Target: the bacterial UPF0102 protein FDZ69_08450.

Target sequence: MTEARLSLGRLGEDLAVRHLEQRGFTILARNHRTPVGELDIVARDRSHLLFIEVKTRRSTAFGVPAEAVGARKQRQIVRAAQWYLASRRFPDLQPRFDVIAVIAGRGEPAVTHIANAFGL

Starting binder sequence: QLSPEEERKEKVEDLAEIVYNRFEKYAMQKGLKITVERLKPVADKAAEKYGLTDEDKEYMLKLLIKYMGQ

All structures here are modeled, and the effects on binding are estimates that no experiment has checked.

## Candidate 1

Problem: The starting binder is the first reference, the design to beat. What follows from mutating its loop residue leucine 52 to isoleucine?

Solution: The mutation is predicted to be tolerated, and the reference stays. Ile52 loses leucine's contact with target Phe62, while binder Asn21 gains a possibly compensating hydrogen bond to the backbone of target Ala68.

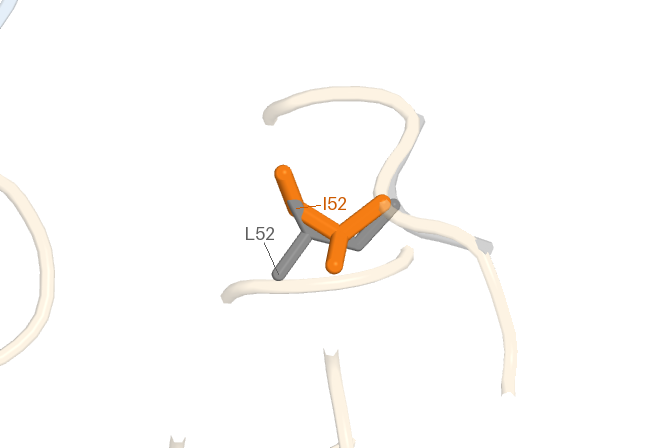
Leucine 52 (gray) to isoleucine (orange), with no target residue (otherwise blue) near enough to draw. Here and below, any dashes link polar atoms that lie close in one sampled model; a bond that most other predictions lack is treated as absent in the text.

## Candidate 2

Problem: How does asparagine 21 to aspartate, in the binder's first helix, fare?

Solution: It is predicted to strengthen binding and becomes the reference. The binder shifts, and residue 21 touches target Ala71 instead of Gly70. Binder Leu2 gains target Arg5 and Leu8, and binder Glu6 hydrogen-bonds to target Thr2, although salt bridges to target Arg5 and Arg58 are lost. The benefit may come from this wider rearrangement.

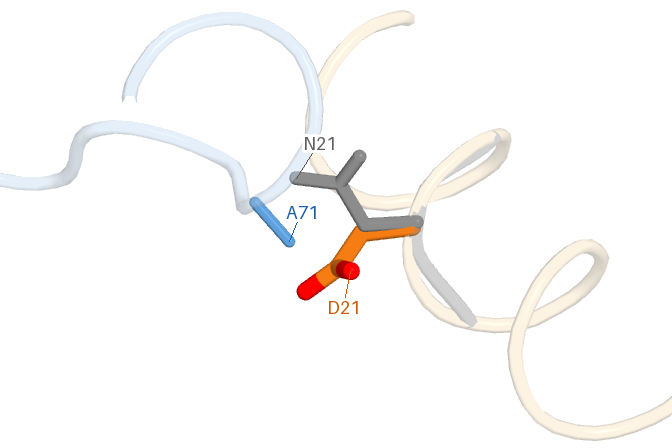
Asparagine 21 to aspartate, beside target Ala71.

## Candidate 3

Problem: Does shortening glutamate 6 to aspartate in the first helix matter?

Solution: Predicted binding is essentially unchanged, so Glu6 stays. Both acids hydrogen-bond to target Thr2 and lie against Thr2 and Arg5, suggesting that either length serves.

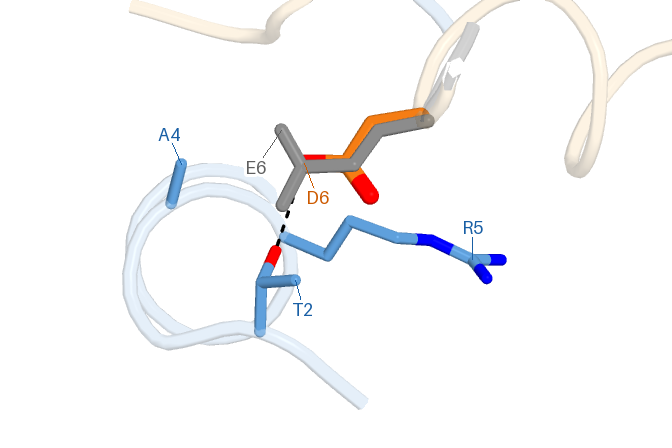
Glutamate 6 to aspartate, with target Thr2, Ala4 and Arg5.

## Candidate 4

Problem: What does aspartate 14 to lysine do in the same helix?

Solution: It is predicted to be severely damaging. Asp14 forms salt bridges with target Lys55 and Arg57 and touches Val64, whereas the mutant cannot be placed reliably. Lysine probably turns attraction into repulsion.

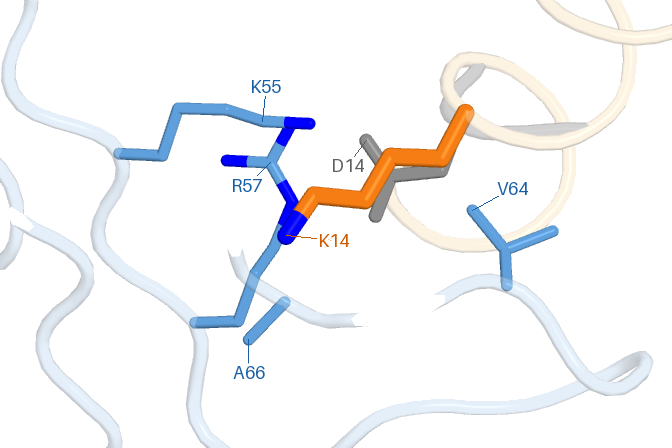
Aspartate 14 to lysine, with target Lys55, Arg57 and Val64.

## Candidate 5

Problem: One turn along, what is the effect of glutamate 17 to aspartate?

Solution: The change is computed to be neutral and is not kept. Asp17 preserves the salt bridge to target Arg72 and adds a hydrogen bond to the Gly70 backbone, without evident benefit.

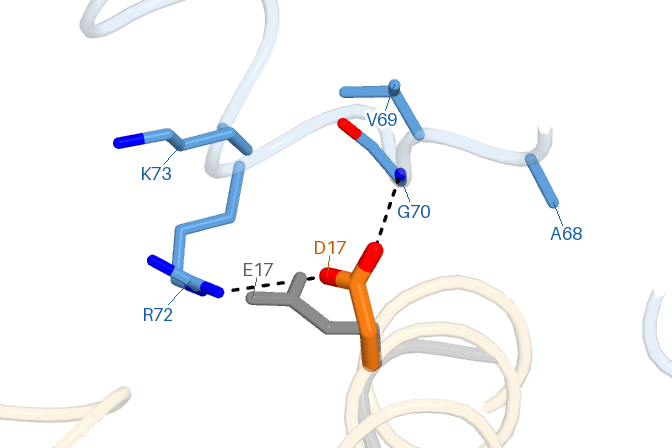
Glutamate 17 to aspartate, near target Gly70 and Arg72.

## Candidate 6

Problem: The first helix takes glutamate 7 to phenylalanine, lysine 11 to glutamate, glutamate 17 to serine and aspartate 21 to tyrosine. What results?

Solution: Together they are predicted to weaken binding sharply. In the reference, binder Glu7 meets target Arg58, Lys11 meets target Ser59, Ala61 and Phe62, Glu17 pairs with target Arg72, and Asp21 touches target Ala71. The candidate gives no dependable complex. Removing three acids from a face opposite basic residues may contribute, but no mutation can be singled out.

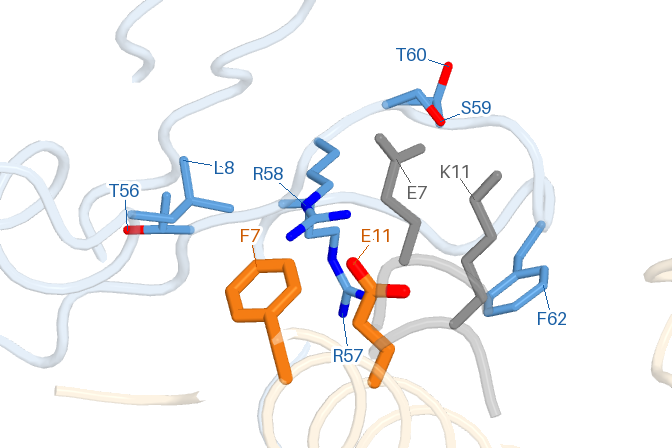
Lysine 11 to glutamate and glutamate 7 to phenylalanine, with target Arg58, Ser59 and Phe62.

## Candidate 7

Problem: What about glutamate 17 to tyrosine on its own?

Solution: This is computed to be highly unfavorable. Glu17 pairs with target Arg72, but with tyrosine the binder's placement becomes uncertain. Since aspartate is tolerated, lost charge or added bulk is the likely cause.

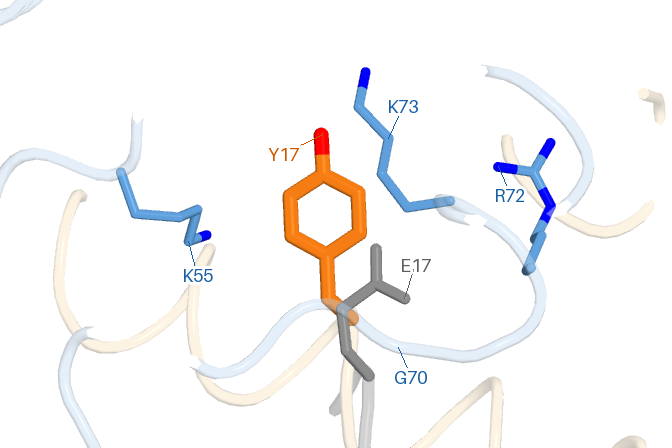
Glutamate 17 to tyrosine, with target Lys55, Arg72 and Lys73.

## Candidate 8

Problem: Later in the first helix, how does glutamate 24 to lysine fare?

Solution: Binding is predicted to weaken greatly. Glu24 makes a salt bridge with target Arg75, and no trustworthy arrangement emerges with lysine, which the arginine would presumably repel.

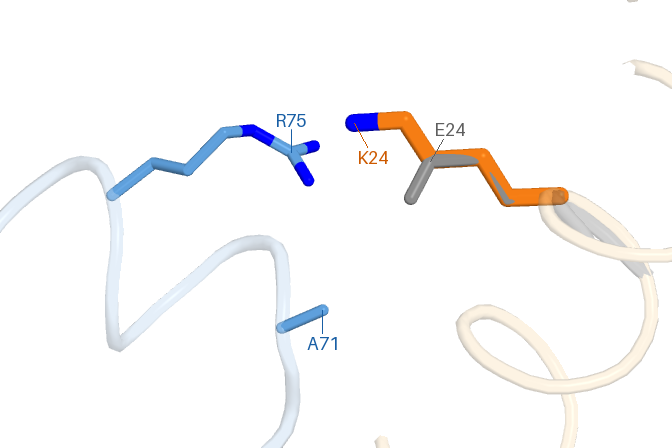
Glutamate 24 to lysine, with target Ala71 and Arg75.

## Candidate 9

Problem: What does glutamine 70 to arginine do at the binder's C-terminus?

Solution: It is predicted to be damaging. Gln70 hydrogen-bonds to target Arg72, whereas Arg70 brings a second positive charge close to it, probably causing repulsion.

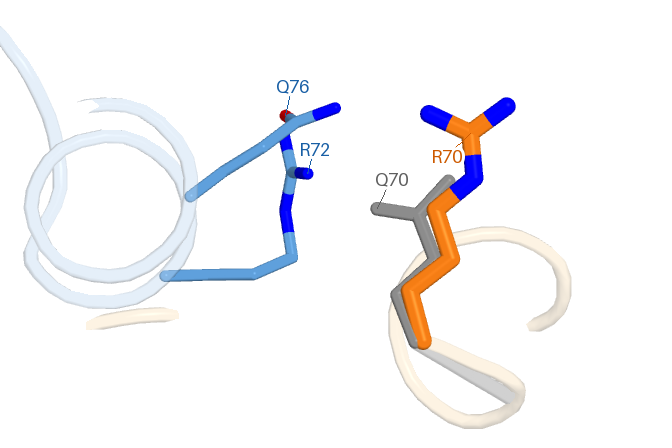
Glutamine 70 to arginine, with target Arg72 and Gln76.

## Candidate 10

Problem: In the binder's N-terminal loop, what follows from leucine 2 to arginine?

Solution: The mutation is computed to be unfavorable. Leu2 nestles against target Ala4, Arg5, Leu8 and Arg58. Arginine retains only Arg58, whose charge it shares, and binder Glu6 loses contact with target Arg5. A nonpolar side chain seems better suited to this patch.

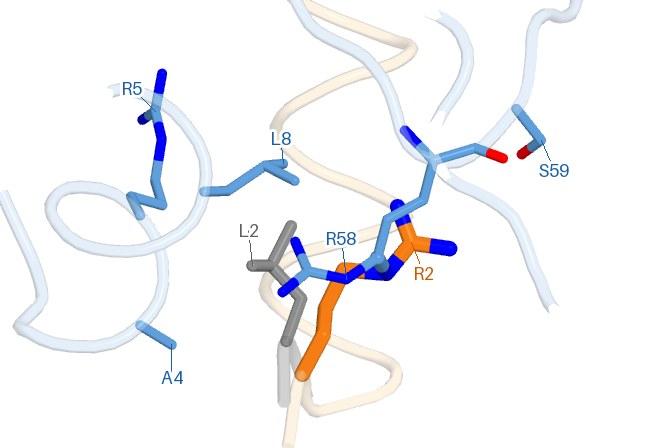
Leucine 2 to arginine, with target Ala4, Arg5, Leu8 and Arg58.

## Candidate 11

Problem: Back in the first helix, does glutamate 6 to glutamine matter?

Solution: It is predicted to weaken binding. Gln6 keeps the hydrogen bond to target Thr2 but no longer rests against Arg5. Aspartate keeps both, so negative charge appears more important than length.

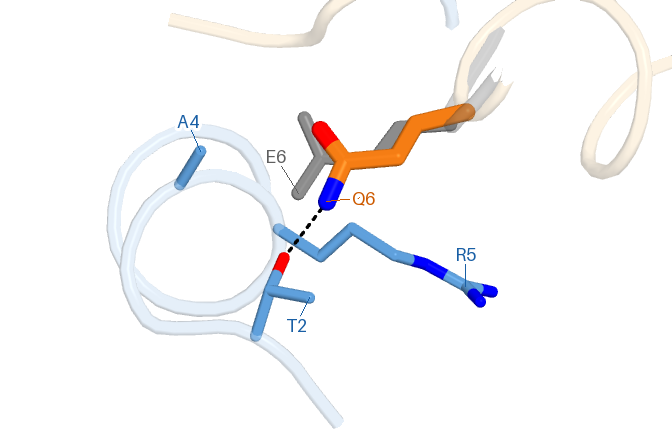
Glutamate 6 to glutamine, with target Thr2, Ala4 and Arg5.

## Candidate 12

Problem: Lysine 11 to aspartate, glutamate 24 to aspartate and methionine 28 to leucine in the first helix join tyrosine 67 to phenylalanine in the third. What happens?

Solution: The set is predicted to be very damaging. Beforehand, binder Lys11 hydrogen-bonds to target Ser59, Glu24 pairs with target Arg75, Tyr67 touches target Arg72, and Met28 has no lasting partner. Afterward the complex is too uncertain to read, so the cause remains unresolved.

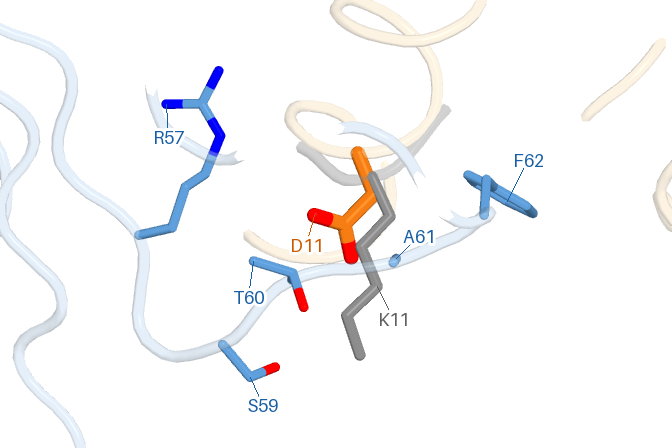
Lysine 11 to aspartate, with target Ser59, Ala61 and Phe62.

## Candidate 13

Problem: What is the effect of glutamate 10 to methionine in the first helix?

Solution: It is predicted to strengthen binding greatly, giving a new reference. Glu10 forms a salt bridge with target Arg5 and touches Arg57. Met10 lies against both and also reaches target Leu8, while binder Glu6 loses its Arg5 contact. Nonpolar packing against leucine and the arginines' hydrocarbon stems plausibly outweighs the lost ion pair.

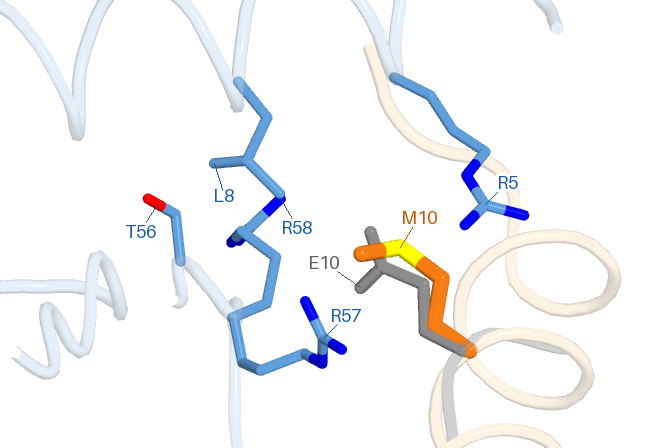
Glutamate 10 to methionine, with target Arg5, Leu8 and Arg57.

## Candidate 14

Problem: How does lysine 33 to proline, in a binder loop, fare?

Solution: Proline is predicted to be tolerated, and the reference stands. Neither residue consistently reaches the target. Binder Glu17 loses a hydrogen bond to the backbone of target Gly70, apparently at little cost.

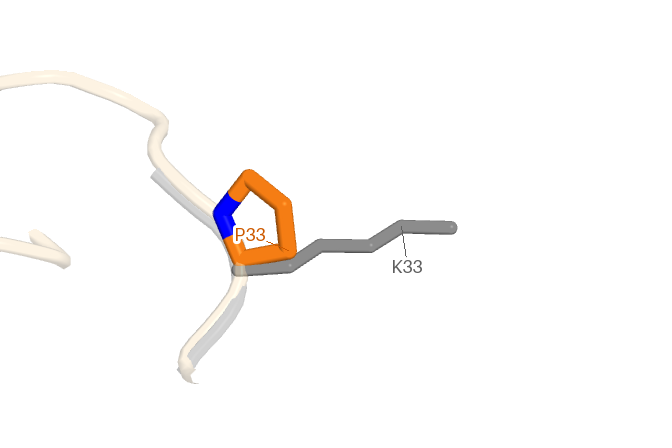
Lysine 33 to proline, with no target residue near enough to draw.

## Candidate 15

Problem: Lysine 11 to asparagine and tyrosine 20 to tryptophan in the first helix accompany proline 41 to lysine and lysine 45 to glutamate in the second. What results?

Solution: The combination is predicted to be advantageous, and all four enter the reference. Asn11 keeps the hydrogen bond to target Ser59 and contacts with Ala61 and Phe62, now also touching Thr60. Trp20, like tyrosine, leans on target Arg72, while positions 41 and 45 still lack lasting target contacts. Binder Glu7 gains a hydrogen bond to target Ser59, binder Asp21 gains one to the Arg72 backbone, and binder Val12 meets Phe62. No single mutation can claim the credit.

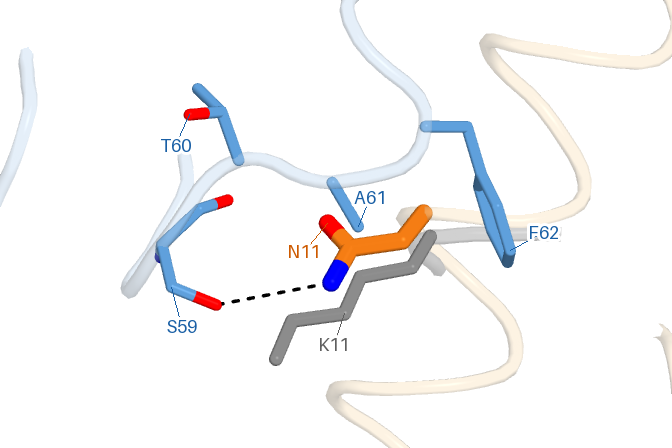
Lysine 11 to asparagine, with target Ser59, Thr60, Ala61 and Phe62.

## Candidate 16

Problem: What happens on reverting aspartate 21 to asparagine in the first helix?

Solution: The reversion is computed to be strongly unfavorable. Asp21 touches target Gly70 and Ala71 and hydrogen-bonds to the backbone of Ala71 and Arg72; with asparagine, no reliable complex emerges. A carboxylate probably suits the free backbone NH groups at the start of this target helix. The starting binder docks with Asn21, however, so the size of the penalty seems to depend on context.

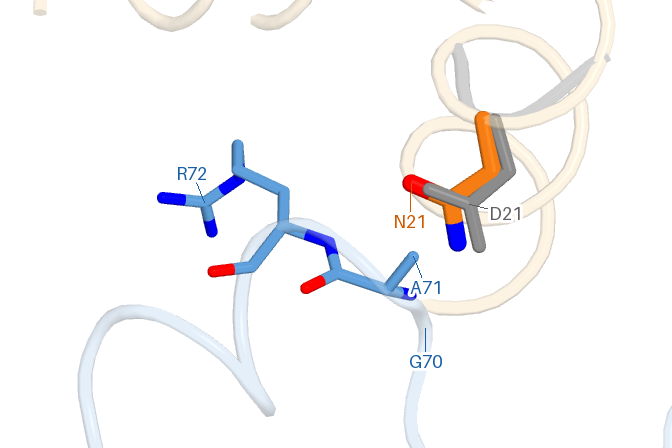
Aspartate 21 to asparagine, with target Gly70, Ala71 and Arg72.

## What the target wants

Candidate 15 is best overall and is predicted to bind far better than the start. It carries Met10, Asn11, Trp20, Asp21, Lys41 and Glu45.

Final sequence: QLSPEEERKMNVEDLAEIVWDRFEKYAMQKGLKITVERLKKVADEAAEKYGLTDEDKEYMLKLLIKYMGQ

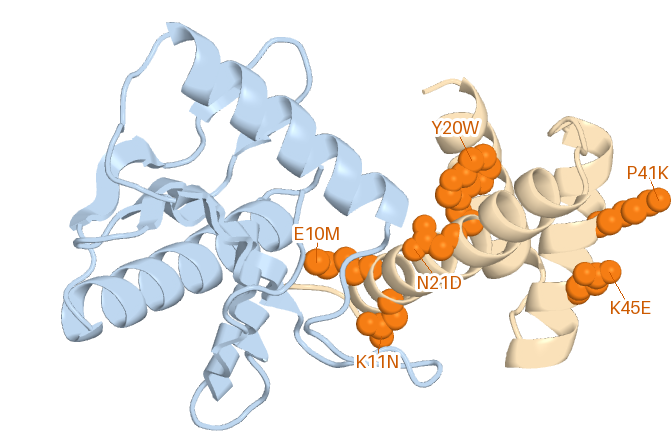
The final complex, with the target pale blue, the binder pale orange and side chains that differ from the start as orange spheres.

The predictions favor an interface carried by the binder's first helix, with acids facing basic target residues: Asp14 toward Lys55 and Arg57, either acid at 17 toward Arg72, and Glu24 toward Arg75. They also favor an acid at 6, near target Thr2 and Arg5, and aspartate at 21, against the target backbone at Ala71 and Arg72.

Nonpolar side chains are preferred at binder positions 2 and 10, near target Arg5 and Leu8, so a neighboring arginine does not always call for an acid. In the modeled complex, binder Val12, Leu15, Ile18, Tyr50 and Leu52 cover the target's Phe62 and Val64 patch, while polar Asn11 engages target Ser59.

The predictions argue against positive charge at binder positions 2, 14, 24 and 70, neutral amides at 6 and 21, and tyrosine at 17.